# Substitutions in a nanobody modelled against a phage integrase domain

The starting design is a 126-residue nanobody (VHH), modelled with all three of its CDR loops against a largely helical surface. Its target is a phage integrase central domain-containing protein from Orbaceae, and the sequence used may be a single domain of that protein.

Target: MSTFKKVATDWFKVKSSKGLIEITLKGIWNSLELHIFPYIGNSSIFKIKAKDFTKVMEPLRANGKLETIKRLCQRINEIMFML

Starting design: EVQLQASGGGLVQAGGSLRLSCAASGRTLIFYDSAWFRQAPGKEREFVTAIKAITGRTSYTDSVKGRFTISRDNAKNTVYLEMNSLKPEDTAVYYCATIDLSYDYNLPDESDWEYWGQGTQVTVSS

In silico complex, binder last:
């Protein structure tokens, strides 16, 4: 019903209205589409646990993408606070 | 809700070019993925091309790759289909469709798409 992707979309529409430049907005959405939505996008927002996010981050950690992980965690926290 | 108006069709000789437009009203297309489908006489409607909201990534059915280009102009709230090197088998009614970027869909499955335009006729003569 309320999937992670649906909540993230509502968050993104709000964030888009805050005067961020277009390339920043494209980068934010692209990172969610590449790294998050394929794994938990269709998951119920109320059933996602911390281990699910840790599991999704494993490929990024294995490739040394620590800044990408940091930014994604910040975005995920903001999305979850929309509830 | 989104209302879509497709235009720009017509009669053109093989090898020619046309540019179709799909103007949206009601809501901005910024948060919508957009697609073109087409329906030749006696055939089912088929996927032609799509462009994703935000990132602008495109997809094309094999038969139009290299000849057709989808694009969008957010300021005009319009999606375009530029068709070059047209062939008689491109003859069809062309439809534009959109869907909110929050939904999952399969590109060729027309039943997944949310809003549809009326269609514009493209006829390619030999």

Residues are numbered sequentially along each chain, not by an antibody scheme. In CDR1, F31 lies against target F12, K13 and S16. In CDR2, I54 packs against target F12, K26 and W29, and T55 against target N30. CDR3 places L101 on target T9 and W29, S102 on target K6 and T9, and Y103 on target K6. It also supplies two salt bridges, from D100 to target K13 and from D104 to target K5, and D104 hydrogen-bonds to target N42. Of these target residues, N42 is in a loop and the rest are in helices.

All structures and all effects of sequence changes are computed predictions, not measurements. Each step modifies the running best and is compared with it.

## 1. I30R

With I30R in CDR1, the modelled interface improves. The isoleucine makes no consistent contact with the target, whereas the arginine reaches far enough to brush target S16, E22 and L25. These contacts are light, but a long, positively charged side chain plausibly suits the neighbourhood of acidic E22. The variant becomes the running best.

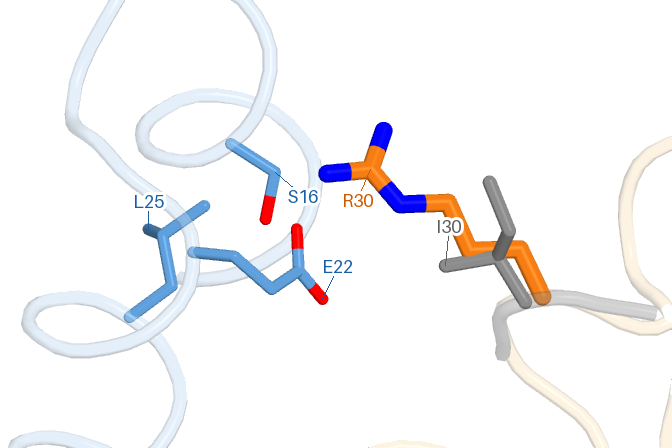
I30R beside target S16, E22 and L25, with the old side chain in gray, the new one in orange and target residues in blue. Throughout, dashed lines are the polar contacts of just the one model drawn; the text counts only contacts that most of the models share.

## 2. I54T

I54T in CDR2 ranks far worse. I54 rests on a largely nonpolar patch formed by target F12, W29 and the long side chain of K26, and with threonine there the nanobody has no reliable placement. Threonine keeps the branched shape but is smaller and carries a hydroxyl, so it probably covers this patch poorly. I54 is retained.

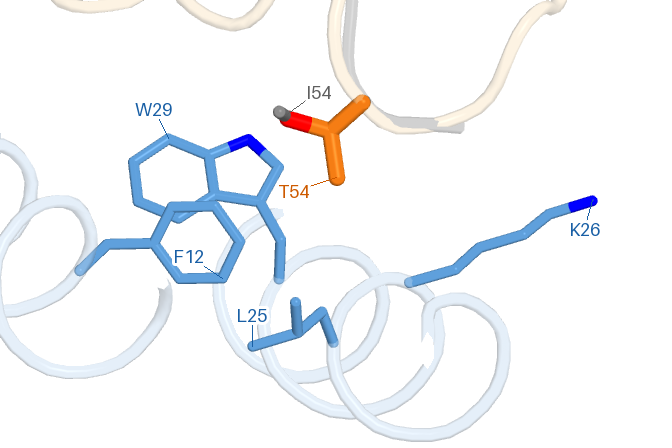
I54T with target F12, L25, K26 and W29.

## 3. F31I

The CDR1 substitution F31I is predicted to diminish binding sharply. The phenylalanine ring lies against target F12, K13 and S16, while the isoleucine variant yields no dependable arrangement of the complex. Both residues are hydrophobic, which suggests that the site needs the reach or flat face of an aromatic ring. The substitution is discarded.

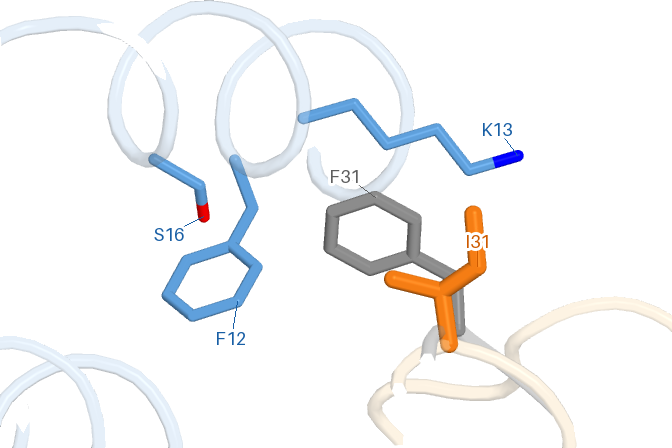
F31I laid onto the earlier design's pose, with target F12, K13 and S16.

## 4. L101R

The modelled interface deteriorates severely with L101R in CDR3. Leucine packs against target T9 and W29, and the arginine variant cannot be positioned with confidence. A likely reason is that a bulky charged group is unsuited to this nonpolar contact, especially near the positive charge of target K13. The running best is unchanged.

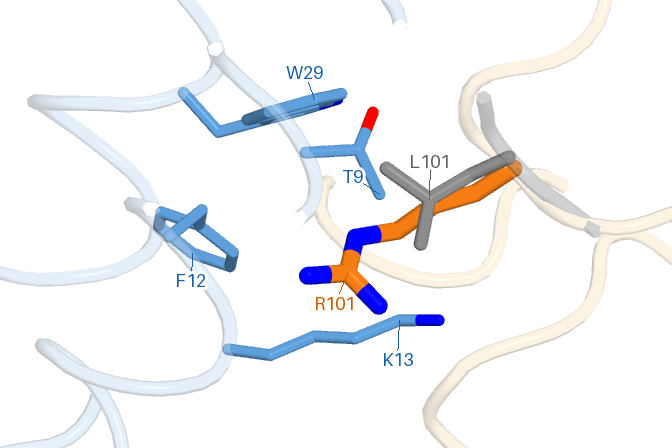
L101R superimposed on the earlier design's pose, with target T9, F12, K13 and W29.

## 5. L101D

L101D, which puts a negative charge at the same position, scores far below the running best. Again a credible binding mode is missing, where leucine had packed on target T9 and W29. Since both charges fare badly, the loss of hydrophobic surface is a more likely cause than the sign of the charge. Leucine stays.

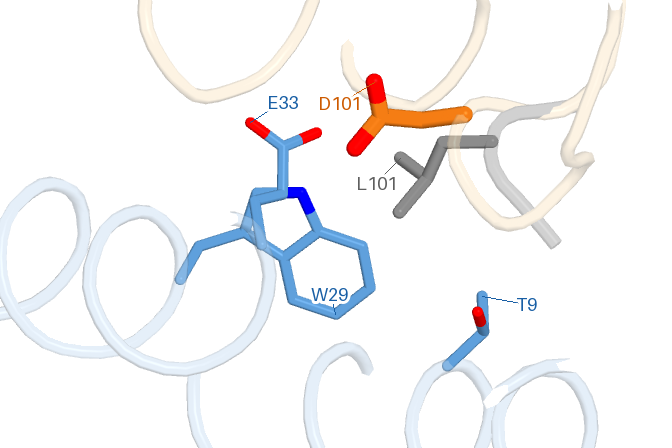
L101D overlaid on the earlier design's pose, with target T9, W29 and E33.

## 6. S102G

S102G in CDR3 is predicted to be neutral. Serine packs against target K6 and T9, and glycine only grazes K5, K6 and T9. Removing the side chain loosens the contact at no evident cost, so the serine hydroxyl appears to contribute little. With no gain to carry forward, S102 is kept.

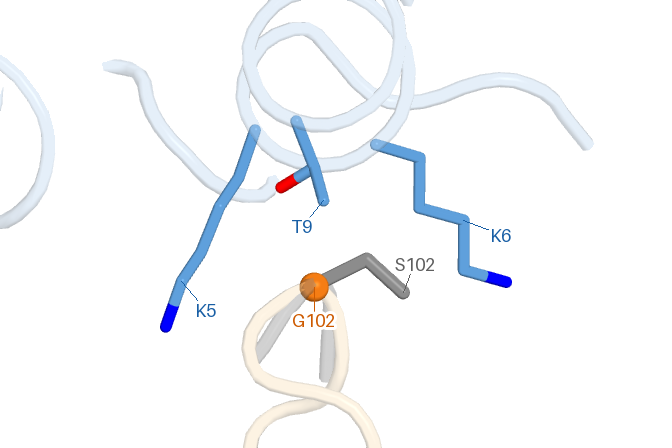
S102G next to target K5, K6 and T9.

## 7. L101P

Introducing L101P in CDR3 is predicted to be strongly deleterious. The leucine contacts with target T9 and W29 give way to an uncertain placement of the whole binder. Proline is largely nonpolar, but its ring folds back onto the backbone, so it probably cannot reach W29 as leucine does and may also distort the loop. It is not adopted.

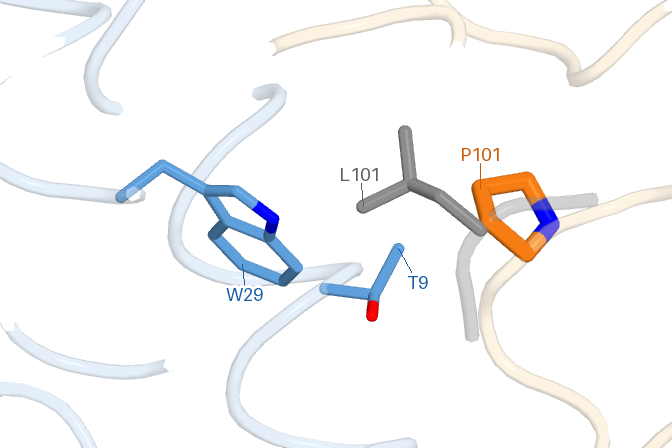
L101P with target T9 and W29.

## 8. R57N

R57N in CDR2 ranks about level with the running best. The arginine hydrogen-bonds to target N30 and forms a salt bridge with target E33, while the shorter asparagine holds no lasting contact. These polar interactions thus seem dispensable, perhaps because water competes for them. R57 remains in place.

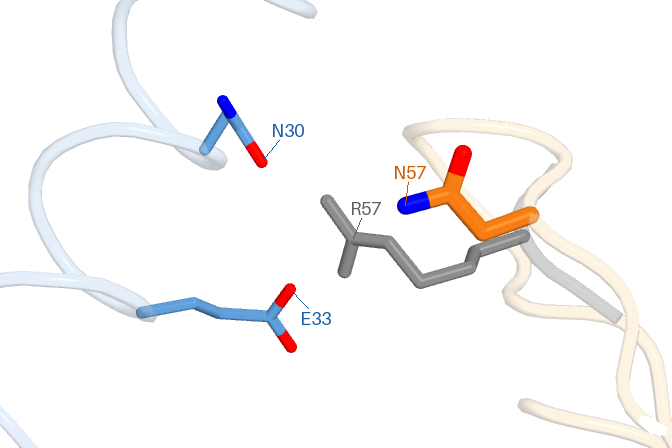
R57N with target N30 and E33.

## 9. F31W

F31W in CDR1 is predicted to boost binding. Tryptophan keeps the packing against target F12 and K13, though not the contact with S16. Elsewhere, the backbone of L101 gains a hydrogen bond to target K5, and D100 loses its salt bridge with target K13.

Taken with F31I, this points to a preference for a broad aromatic face, although the shift in CDR3 contacts may also contribute. The running best now carries I30R/F31W.

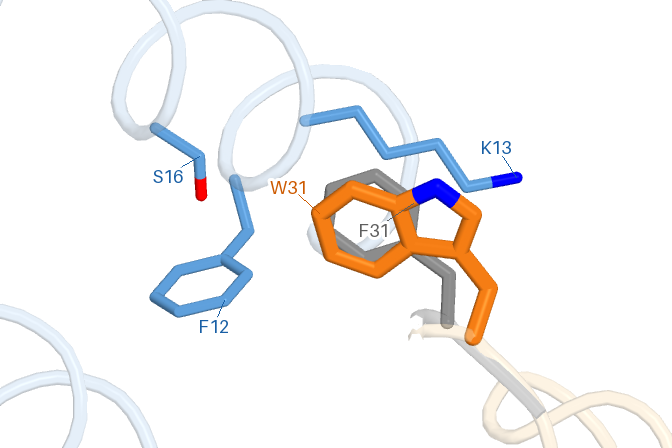
F31W against target F12, K13 and S16.

## 10. D33E

D33E in the binder's CDR1 leaves the ranking essentially unchanged. The aspartate has no regular partner on the target, and the longer glutamate comes near a like charge, the target's own E33. Binder D104 also loses its salt bridge with target K5. Both changes look unfavorable, so the contacts do not explain the neutral outcome. The binder keeps D33.

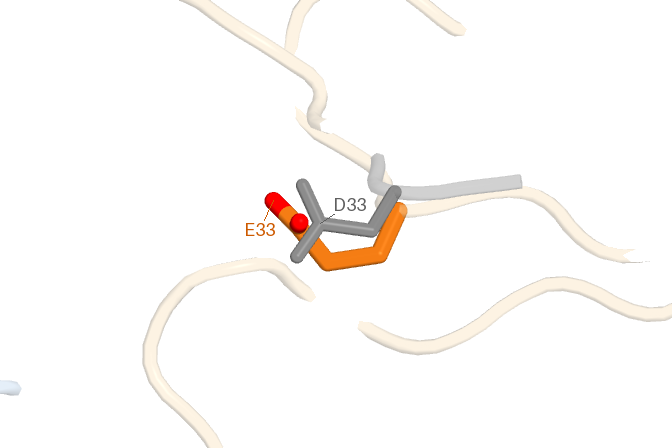
D33E in the binder, with no target residue close enough to be drawn.

## 11. I54N

I54N in CDR2 scores far below the running best. In place of the isoleucine's packing on target F12, K26 and W29, the prediction offers no settled complex. Asparagine is close to isoleucine in size but ends in a polar amide. Together with I54T, the result suggests that this patch needs a hydrophobic partner, and I54 is retained.

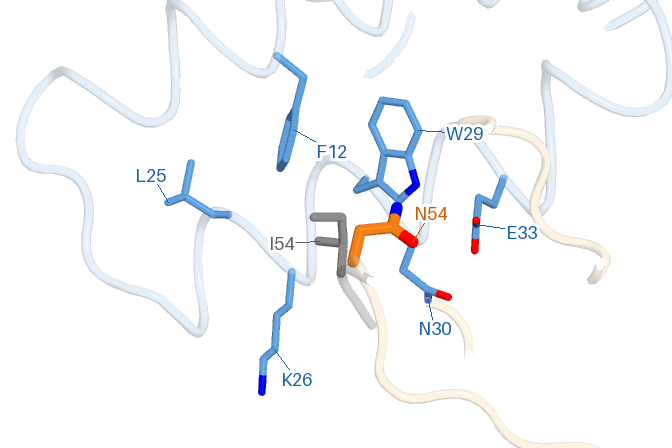
I54N laid onto the earlier design's pose, with target F12, L25, K26, W29, N30 and E33.

## 12. S102W

With S102W in CDR3, the modelled interface deteriorates drastically. Serine fits against target K6 and T9, but the tryptophan variant has no trustworthy orientation on the target. Because glycine is tolerated here, the simplest inference is that the loop runs too close to the helix to admit a large ring. The substitution is dropped.

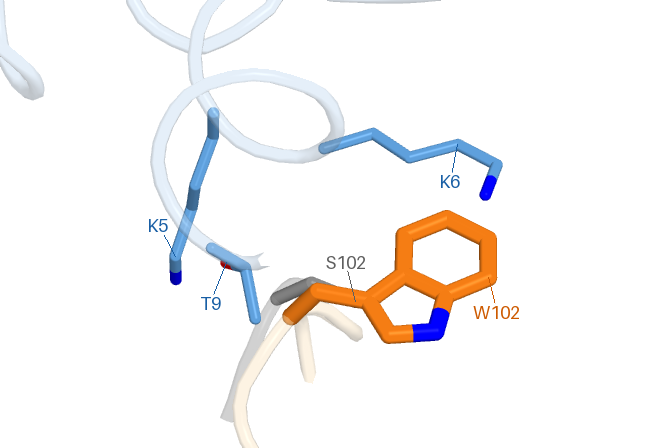
S102W with target K5, K6 and T9.

## 13. R30L

R30L in CDR1 ranks worse. In the running best, R30 forms a salt bridge with target E22, whereas leucine makes no persistent contact. Binder K52 also comes close to the like-charged target K5. Leucine thus behaves like the original isoleucine, supporting the view that arginine's reach and charge are what help at this position. R30 is kept.

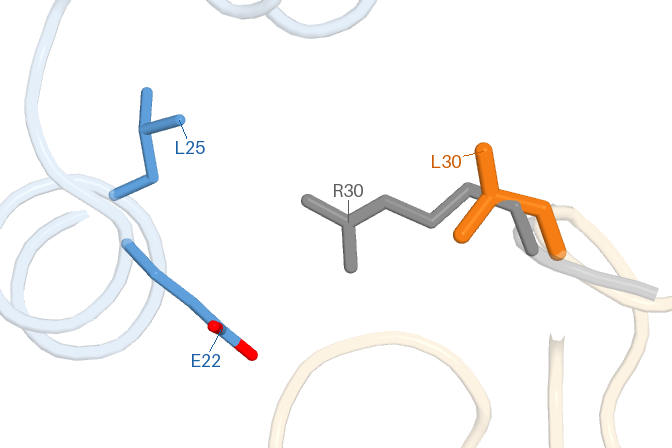
R30L near target E22 and L25.

## 14. K52N/I54D

The CDR2 pair K52N/I54D is predicted to diminish binding greatly. Beforehand, K52 forms a salt bridge with target E33 and I54 packs against target F12, K26 and W29. Afterwards, the binder cannot be placed reliably. An aspartate on the nonpolar patch fits the pattern of I54T and I54N, but the effects of the two substitutions cannot be separated. Neither is carried forward.

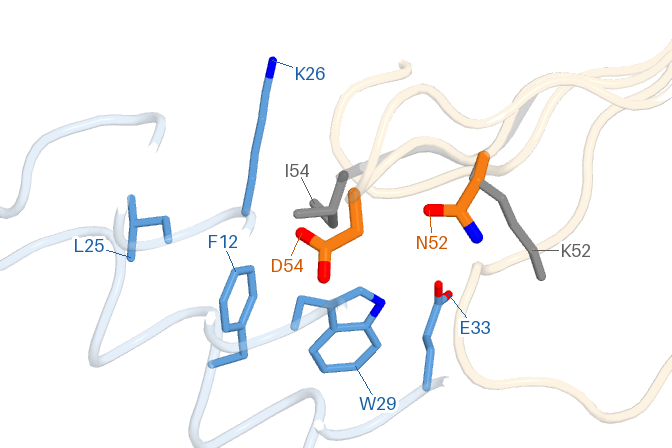
K52N/I54D superimposed on the earlier design's pose, with target F12, L25, K26, W29 and E33.

## 15. L101M/Y103E

L101M/Y103E in CDR3 is predicted to be beneficial. Methionine preserves the leucine's packing on target T9 and W29 and its backbone hydrogen bond to target K5. At position 103, the tyrosine's packing on target K6 is replaced by a salt bridge to that lysine and a backbone hydrogen bond to K5. On the other hand, D104 loses its salt bridge with K5, and binder K52 approaches the same positive charge.

Methionine is long and hydrophobic, unlike arginine, aspartate and proline, none of which offers both properties, and glutamate complements the lysines. Either could account for the gain, since neither is tested alone. Both join the running best.

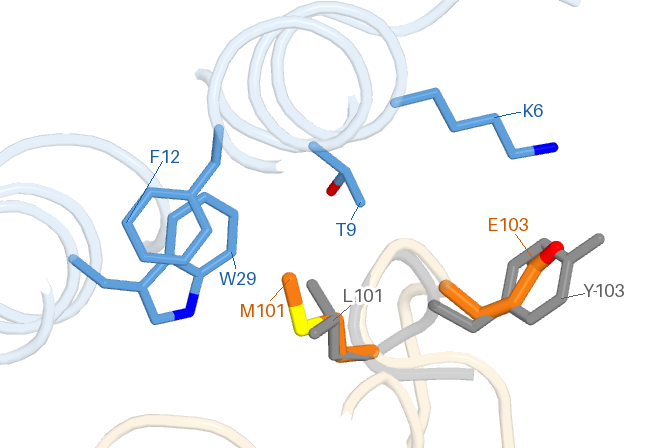
L101M/Y103E with target K6, T9, F12 and W29.

## 16. W113Y

W113Y in CDR3 scores below the running best. Neither aromatic residue keeps up a contact with the target, but other parts of the loop change partners. E103 loses its backbone hydrogen bond to target K5, and D104 gains one while losing its packing on target N42. Y105 now hydrogen-bonds to target T3 and packs on K5.

The added contacts do not bring a better result. W113 may act indirectly by supporting the shape of CDR3, and it is retained.

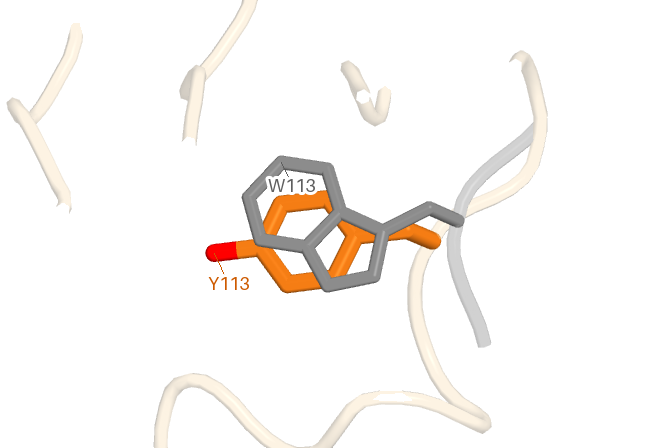
W113Y, with no target residue near enough to be drawn.

## 17. T55N

T55N in CDR2 ranks far worse. Threonine packs against target N30, and the asparagine variant lacks a convincing binding mode. That single contact hardly explains so large an effect. The compact, branched threonine may fit a tight space or help orient the neighboring I54. T55 stays.

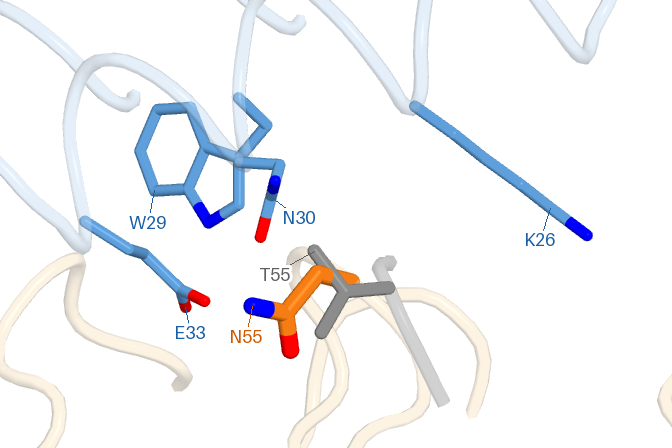
T55N overlaid on the earlier design's pose, with target K26, W29, N30 and E33.

## 18. D104I/P108A

The CDR3 pair D104I/P108A scores about the same as the running best. D104 packs against target N42, and isoleucine keeps that contact while adding packing on target K5. Position 108 has no stable target contact as either proline or alanine, and M101 gains packing on target F12. The extra nonpolar contact brings no net predicted benefit, though opposing effects of the two substitutions cannot be excluded. The pair is not adopted.

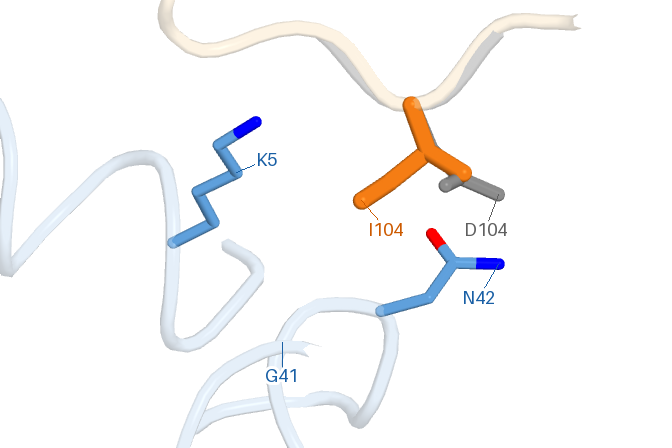
D104I with target K5, G41 and N42.

## The final design and what the target favors

The best design overall is the one from step 15, which carries I30R/F31W/L101M/Y103E. It ranks far better than the starting design, and its predicted interface is of moderate confidence.

Final design: EVQLQASGGGLVQAGGSLRLSCAASGRTLRWYDSAWFRQAPGKEREFVTAIKAITGRTSYTDSVKGRFTISRDNAKNTVYLEMNSLKPEDTAVYYCATIDMSEDYNLPDESDWEYWGQGTQVTVSS

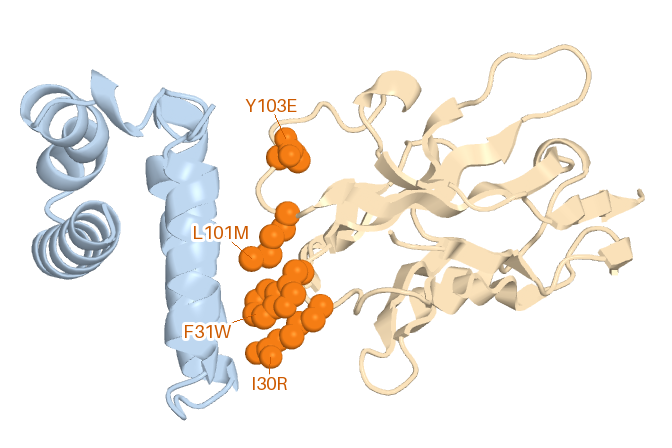
The whole final complex, with the target in pale blue, the binder in pale orange and the side chains that differ from the start as orange spheres.

The predictions favor a hydrophobic center built around target F12 and W29, with one residue from each CDR. Binder position 31 does best with a large aromatic ring against target F12 and K13, with tryptophan ahead of phenylalanine. Position 54 favors isoleucine over every polar replacement tried, and position 101 takes leucine or methionine against target T9 and W29. Next to these, the predictions favor threonine at 55 and a small residue at 102.

Around this center, the best design pairs opposite charges: R30 with target E22, and E103 with target K6, although the latter is tested only together with M101. Not every salt bridge matters, since that of R57 can be removed at little predicted cost, and those of D100 and D104 disappear in steps that improve the modelled interface.

The predictions argue most strongly against polar residues at 54, charge or proline at 101, isoleucine at 31, tryptophan at 102 and asparagine at 55. Less severely, they disfavor aliphatic residues at 30 and tyrosine in place of W113, even though that tryptophan has no regular contact with the target.